# Designing a minibinder for an HK97 gp10 family phage protein

The target, an HK97 gp10 family phage protein from Alphaproteobacteria: MSVLKSLKLSDAKPTAQAKTPVERGREKLVENLALQKQLAESTIAGTVFDSPKHFVMRTNGEGARVRVEIPRRVRKGWFEDGSRTTHFIMHYGGRPLEIAKGKTAIEVGSLPKLPMLIDSLIEAVRAGELDSAIATAAAERGRLLNRSAKPKAT

The starting minibinder, 92 residues long: RDDFDITIEIEQLSDDRYALKLTPDDGNVYYFTARDDEEEFRYRVEKLYRNGREIEVDEEIQEIVSMAYTDFREDGDLEFFELFVEYMERRQ

Predicted structure:
Amino acid sequence: MSVLKSLKLSDAKPTAQAKTPVERGREKLVENLALQKQLAESTIAGTVFDSPKHFVMRTNGEGARVRVEIPRRVRKGWFEDGSRTTHFIMHYGGRPLEIAKGKTAIEVGSLPKLPMLIDSLIEAVRAGELDSAIATAAAERGRLLNRSAKPKAT
Amino acid sequence: RDDFDITIEIEQLSDDRYALKLTPDDGNVYYFTARDDEEEFRYRVEKLYRNGREIEVDEEIQEIVSMAYTDFREDGDLEFFELFVEYMERRQ
């Protein structure tokens, strides 16, 4: 019995599975929110936050491949106002994510409430509720990158 | 892309200040000092040198370096440093 004859063959192409900028933005924001939750939990528990590591391989100027260990920096996304009320700001690409016109901060009340708020925000991101904010932030980043990378040809 | 190699050296100068040396294989050496500004959620360039000569840090250089360093520190992505070098070479 031929294995190939038992298979349902197709002419489908993988390019239809490429992630859109918005899908990539959602994944990035969910990952960042998960790290914020872990940082908040460590802060609440009074323990040292164990920042995850990221490794890259580069060919150096001598032609050798070297492993560069890059500790991921997880910056605290919350602050207390003058009334000791905790607020949280989501960041995208190192900039505050604008949730509504002129609004970036979310009132949390107290730090112990932040992990549950972050869980709700992750659900909102996955449901697409932040797609417009992500798209706006991604477009600004792409504009800066294009200005730097694409000189006008003469 | 495989033709462009960068050696990156980082030295912490103080609690919130760093020196960064970029040695792309095009023969230039970039050296800058920067401050990690956690309150501004950015990296601020203090001095920039190309091959030992000080280069003025304008707003565009500041933006590109801040984005590159943020992506490096938060995502482990070196691509913006390559774009920074390309930008500086075109500006030359």

The site is rich in positive charge. Target Arg73 and Arg75 sit in a loop, while Lys28 and Arg141 project from helices, and Leu144 and Leu145 offer nonpolar surface. The binder meets them mainly with two helices and neighbouring strands. All structures and binding effects here are computed and would need confirming by experiment.

## D25S, K47S, F80D and E82R

In binder helix 2, Phe80 rests against target Arg141 and Leu145, and Glu82 pairs with target Arg58. Loop residue Asp25 and strand 4 residue Lys47 make no lasting contact. What happens when all four change?

The design is expected to reduce affinity and is dropped. It yields no reliable bound structure. Losing the aromatic ring may matter, but no substitution can be singled out.

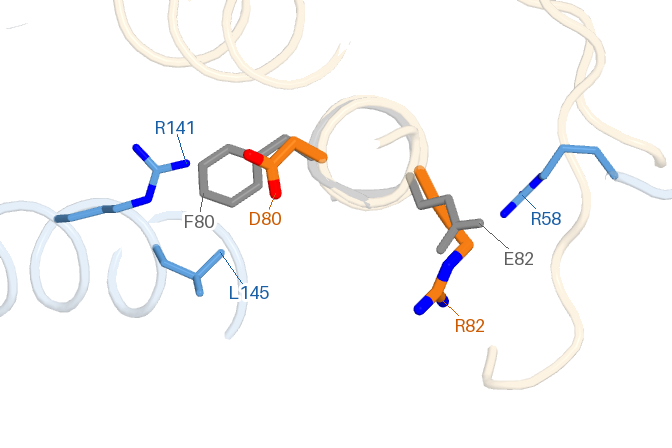
F80D and E82R are overlaid on the earlier pose, with old side chains gray, new ones orange, and target Arg58, Arg141 and Leu145 blue. Here and below, any dashes link polar atoms that lie close in one sampled model; the description keeps to bonds found in a majority of the models.

## Q12E and L13V

Neither Gln12 nor Leu13, in binder strand 1, steadily touches the target. Does replacing them matter?

Predicted affinity falls, so the starting design remains the running best. The variant cannot be placed with confidence, and the contacts offer no explanation.

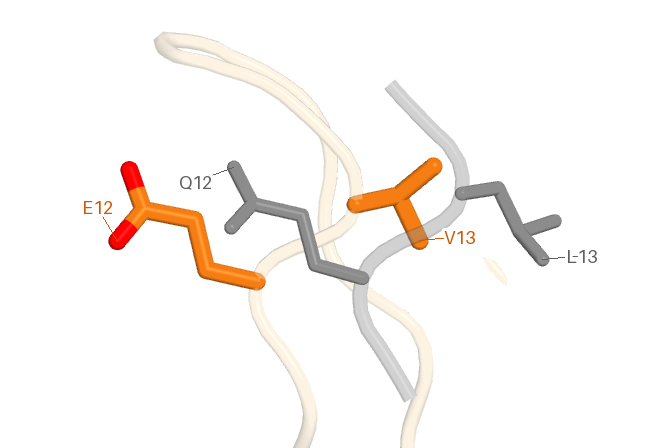
Q12E and L13V are shown, with no target residue close enough to draw.

## E74Q and G76S

Binder Glu74, in helix 1, forms a salt bridge with target Arg75 and hydrogen-bonds through its backbone to target Arg72. Gly76, in the following loop, grazes target His54 and Val56. How do glutamine and serine fare?

They are expected to reduce affinity sharply and are discarded. No dependable pose emerges. The lost charge could contribute, or the loop may need glycine's unusual backbone freedom; this design cannot separate the two.

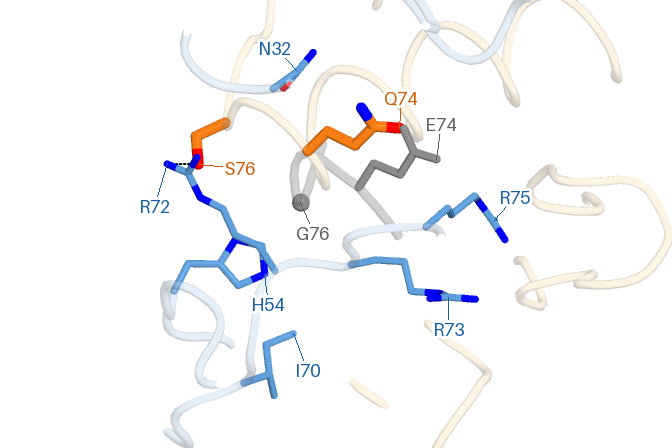
E74Q and G76S appear beside target His54, Arg72 and Arg75.

## T70I and R73E

In binder helix 1, Thr70 lies against target Gly94, and binder Arg73 shares a backbone hydrogen bond with target Arg73, bringing like charges close. What follows from isoleucine and a charge reversal?

Expected affinity is about the same, and neither substitution is kept. The pose shifts, with Ile70 still on Gly94. Binder Glu73 pairs with target Arg75 while binder Glu74 loses that partner, so gains and losses may cancel.

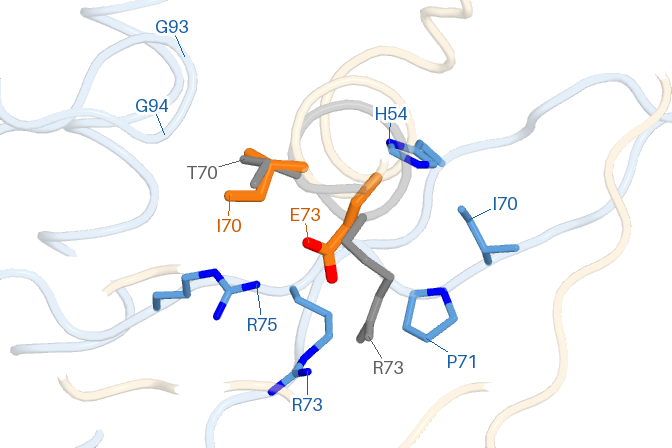
R73E and T70I are drawn with target His54, Arg73, Arg75 and Gly94.

## D5E and L13V

Binder Asp5, in a loop, only brushes target Thr59 and Asn60, and binder Leu13 has no steady partner. What do two conservative substitutions do here?

The pair is expected to enhance affinity and becomes the running best. Neither new residue keeps contact with the target, leaving the gain unexplained. L13V has now accompanied both a loss and a gain, a warning against judging one substitution by its group.

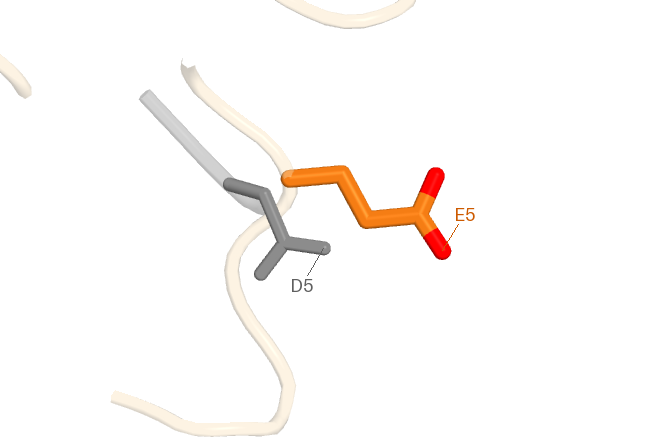
D5E is shown with the old binder laid onto the new pose and no target residue within drawing range.

## E38R, E60F, R73A and Y87M

Binder loop residue Glu38 pairs with target Arg73, which binder Arg73 also touches. Glu60 in helix 1 skims target Arg147 and Ser148, and Tyr87 in helix 2 leans on that serine. How does the interface respond to replacing all four?

A large reduction in affinity is expected, and the running best stands. There is no trustworthy pose, though placing binder Arg38 by a target arginine plausibly turns attraction into repulsion.

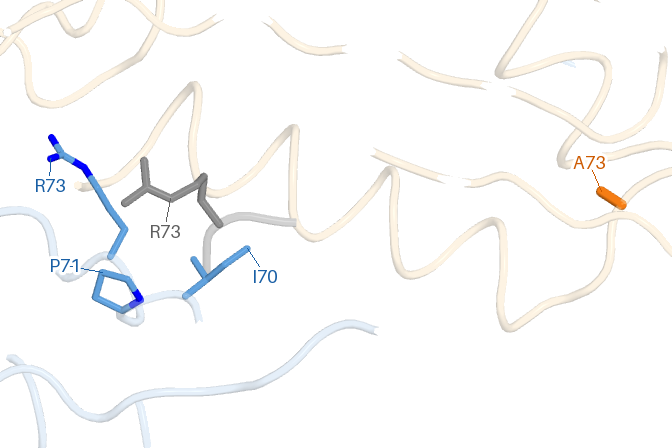
R73A is overlaid on the earlier pose near target Ile70, Pro71 and Arg73.

## D36L and R90K

Asp36, in binder strand 3, bridges target Arg73 and Arg75. Arg90, in helix 2, touches target Ala149 and hydrogen-bonds to the backbone of target Lys150. What do leucine and lysine make of these positions?

Predicted affinity drops steeply, and both are set aside. No convincing complex is modelled. Leucine cannot balance the arginines' charge, a likely cause, although the shorter lysine may contribute.

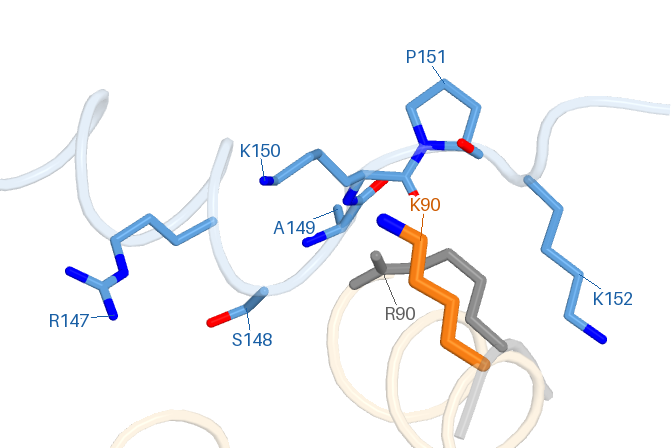
R90K is overlaid on the earlier pose beside target Ala149, Lys150 and Pro151.

## T7D, I10D, T23W and E74Q

Binder Thr7 and Ile10 in strand 1 and Thr23 in strand 2 lack steady contacts, while Glu74 engages target Arg72, Arg73 and Arg75. What comes of changing them together?

Affinity is expected to stay roughly level, so the running best is retained. Asp7 pairs with target Arg65, Trp23 lies against it, and the Asp10 backbone bonds to target Arg58. Gln74 holds target Arg75 by a hydrogen bond. Extra contacts need not bring a net gain, and the charge at position 74 appears dispensable here.

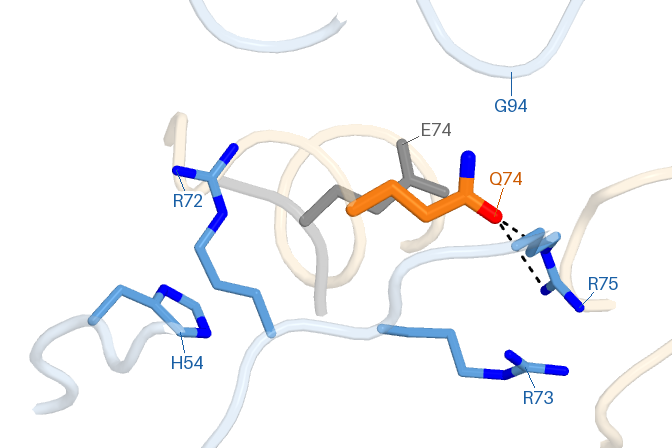
E74Q is shown with target Arg72, Arg73 and Arg75.

## I10E and D75L

Binder Ile10 has no regular partner, whereas Asp75 in helix 1 forms a salt bridge with target Lys28. What if one gains a charge and the other loses it?

This design is expected to enhance affinity, and both substitutions carry forward. Glu10 pairs with target Arg58 and bonds backbone to backbone with target Met57. Leu75 nestles against target Lys28 and Glu31. Leucine may suit their aliphatic stems while removing a negative charge near Glu31, but either substitution could supply the gain.

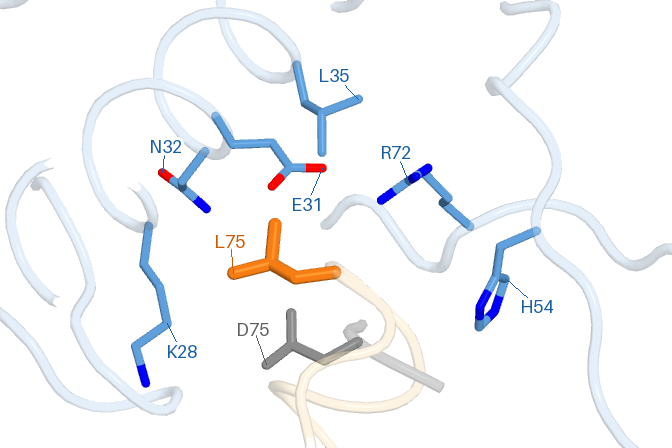
D75L sits among target Lys28, Glu31, Asn32 and Leu35.

## F41L and D71Q

Phe41, in binder strand 4, contacts target Arg75, Lys76 and His91. Asp71, in helix 1, now pairs with target Lys28. How do leucine and a neutral amide compare?

They are expected to reduce affinity greatly and are not retained. Leu41 scarcely reaches Arg75, and Gln71 only grazes target Lys28 and Gly93. Thinner packing and the missing salt bridge are both plausible causes.

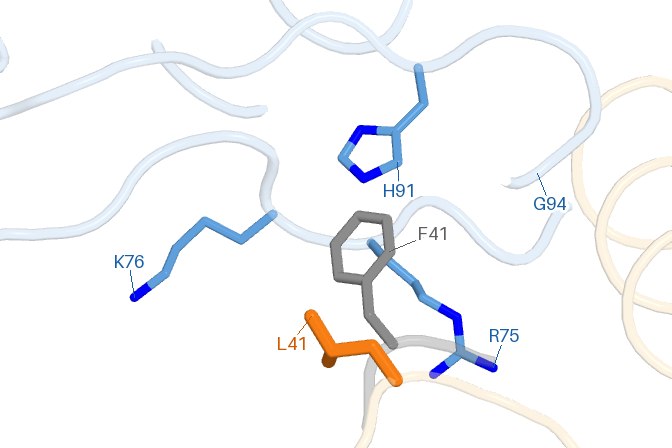
F41L is drawn with target Arg75, Lys76 and His91.

## D15E, F41Y, E74T and L83D

Binder loop residue Asp15 has no stable contact, and Phe41 lies on target Arg75, Lys76 and His91. Glu74 now bonds to target Asn32 and Arg72, while Leu83 in helix 2 meets target Arg141 and Leu145. Where does this combination lead?

A large enhancement of affinity is expected, making this the running best. Asp83 keeps leucine's neighbours and adds a salt bridge to Arg141. Thr74 retains the Arg72 bond and hydrogen-bonds to the backbone of target Arg73. Tyr41 rests on Arg75, and Glu15 stays free. The new polar contacts may explain the gain, though none is tested alone.

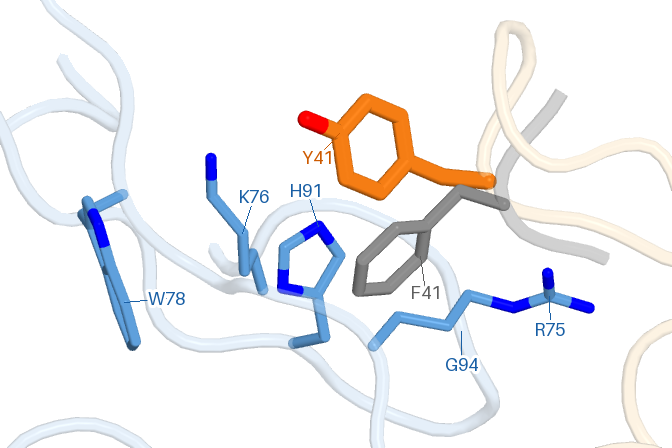
F41Y appears with target Arg75, Lys76, Trp78 and His91.

## D36E, L78D, F80M and D83N

Binder Asp36 bridges target Arg73 and Arg75. In helix 2, Leu78 now lacks a partner, Phe80 presses on target Tyr92 and Arg141, and Asp83 pairs with that arginine. What is the effect of exchanging these four?

Expected affinity falls a long way, and the design is dropped. Glu36 preserves the salt bridges and Asp78 finds no partner, while Met80 and Asn83 touch target Leu145 but leave Arg141. Releasing that arginine is a likely cost.

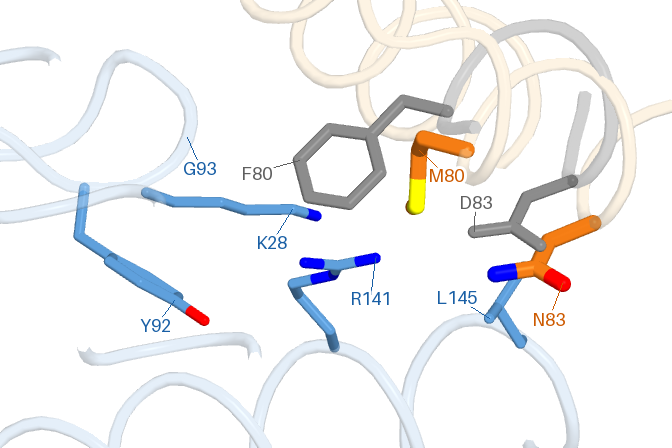
F80M and D83N are shown with target Tyr92, Arg141 and Leu145.

## L78F and F80I

Binder Leu78 is unengaged, and Phe80 lies against target Tyr92 and Arg141. What if the ring moves from position 80 to 78?

The move is expected to reduce affinity, leaving the running best in place. Phe78 makes no lasting contact. Ile80 touches target Gly93 and Arg141 but misses Tyr92, as binder Met67 now does too. This suggests that the ring suits position 80.

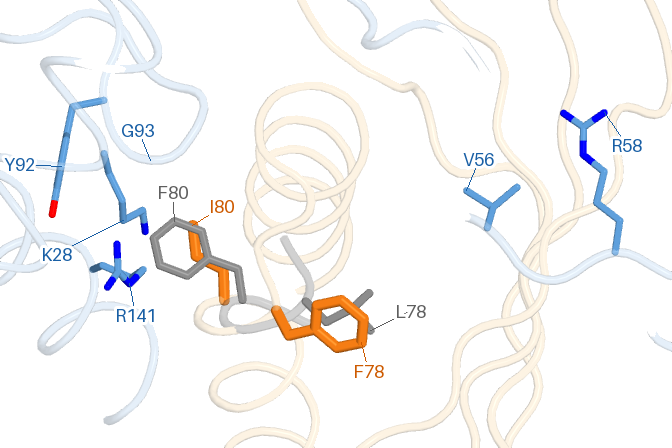
F80I and L78F appear with target Arg58, Tyr92, Gly93 and Arg141.

## L78F and Q92K

Neither binder Leu78 nor its terminal Gln92 holds on to the target. How does L78F behave in this company?

Little change in affinity is expected, and neither substitution is adopted. Phe78 remains free, and Lys92 just brushes target Lys152. L78F seems tolerated, which points to F80I as the likelier cause of the preceding loss.

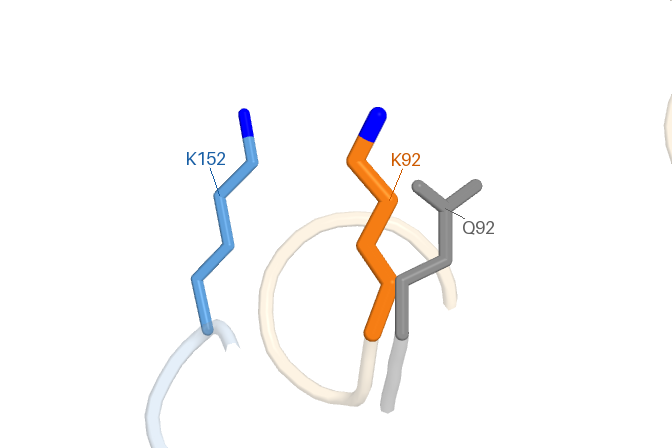
Q92K is drawn beside target Lys152.

## R1Q, T7D, Y41F and L75N

The binder's terminal Arg1 and strand 1 Thr7 have no steady contacts. Its Tyr41 rests on target Arg75, and its Leu75 on target Lys28 and Glu31. Which way do these substitutions tip the balance?

They are expected to reduce affinity and are left behind. Asp7 engages target Arg58, Thr59 and Arg65, Phe41 touches target Arg75, His91 and Gly94, and Gln1 stays free. Asn75 hydrogen-bonds to target Asn32, which may not repay the loss of leucine's packing, though the missing tyrosine hydroxyl could also count.

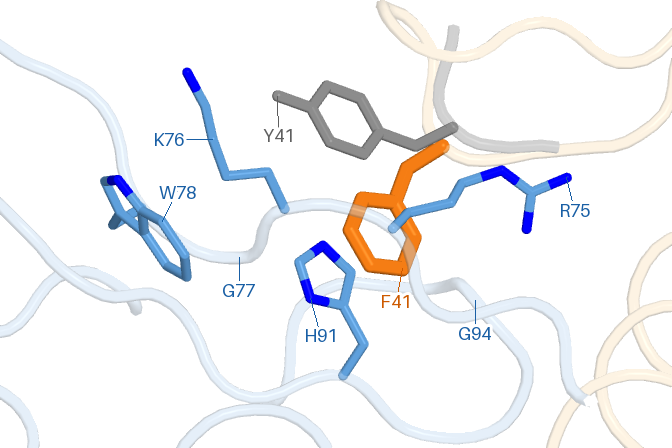
Y41F is shown with target Arg75, His91 and Gly94.

## What this target wants from a binder

The overall best carries D5E, I10E, L13V, D15E, F41Y, E74T, D75L and L83D. It has a confidently modelled interface and is expected to enhance affinity greatly over the start.

Its sequence: RDDFEITIEEEQVSEDRYALKLTPDDGNVYYFTARDDEEEYRYRVEKLYRNGREIEVDEEIQEIVSMAYTDFRTLGDLEFFEDFVEYMERRQ

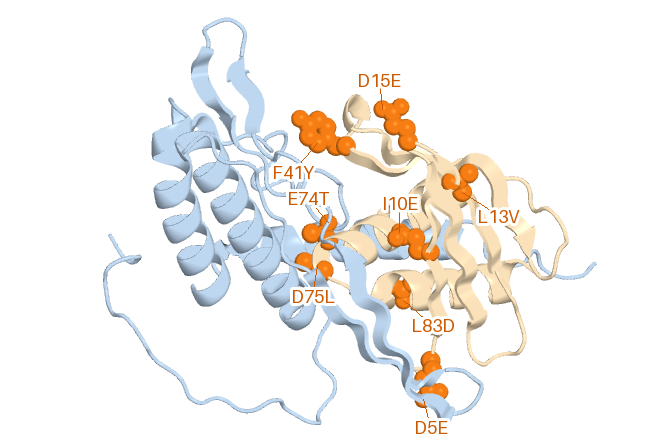
The final complex shows the target in pale blue and the binder in pale orange, with side chains that differ from the start as orange spheres.

The predictions favor acidic side chains facing the target's positive charges: binder Asp36 and Glu38 at target Arg73 and Arg75, binder Asp71, Asp77 and Glu79 around target Lys28, and binder Asp83 at target Arg141.

They also favor packing among those charges: an aromatic ring at binder position 41 against target Arg75, Phe80 and Met67 against target Tyr92 and Arg141, and Leu75 along target Lys28 and Glu31. Binder positions 73 and 74 hydrogen-bond to the target's arginine-rich loop, where a neutral polar residue such as Thr74 can serve.

The predictions disfavor designs that strip the charge from binder positions 36, 71 or 83, reverse it at 38, or remove the rings at 41 or 80. Because the substitutions come in groups, each preference remains an inference.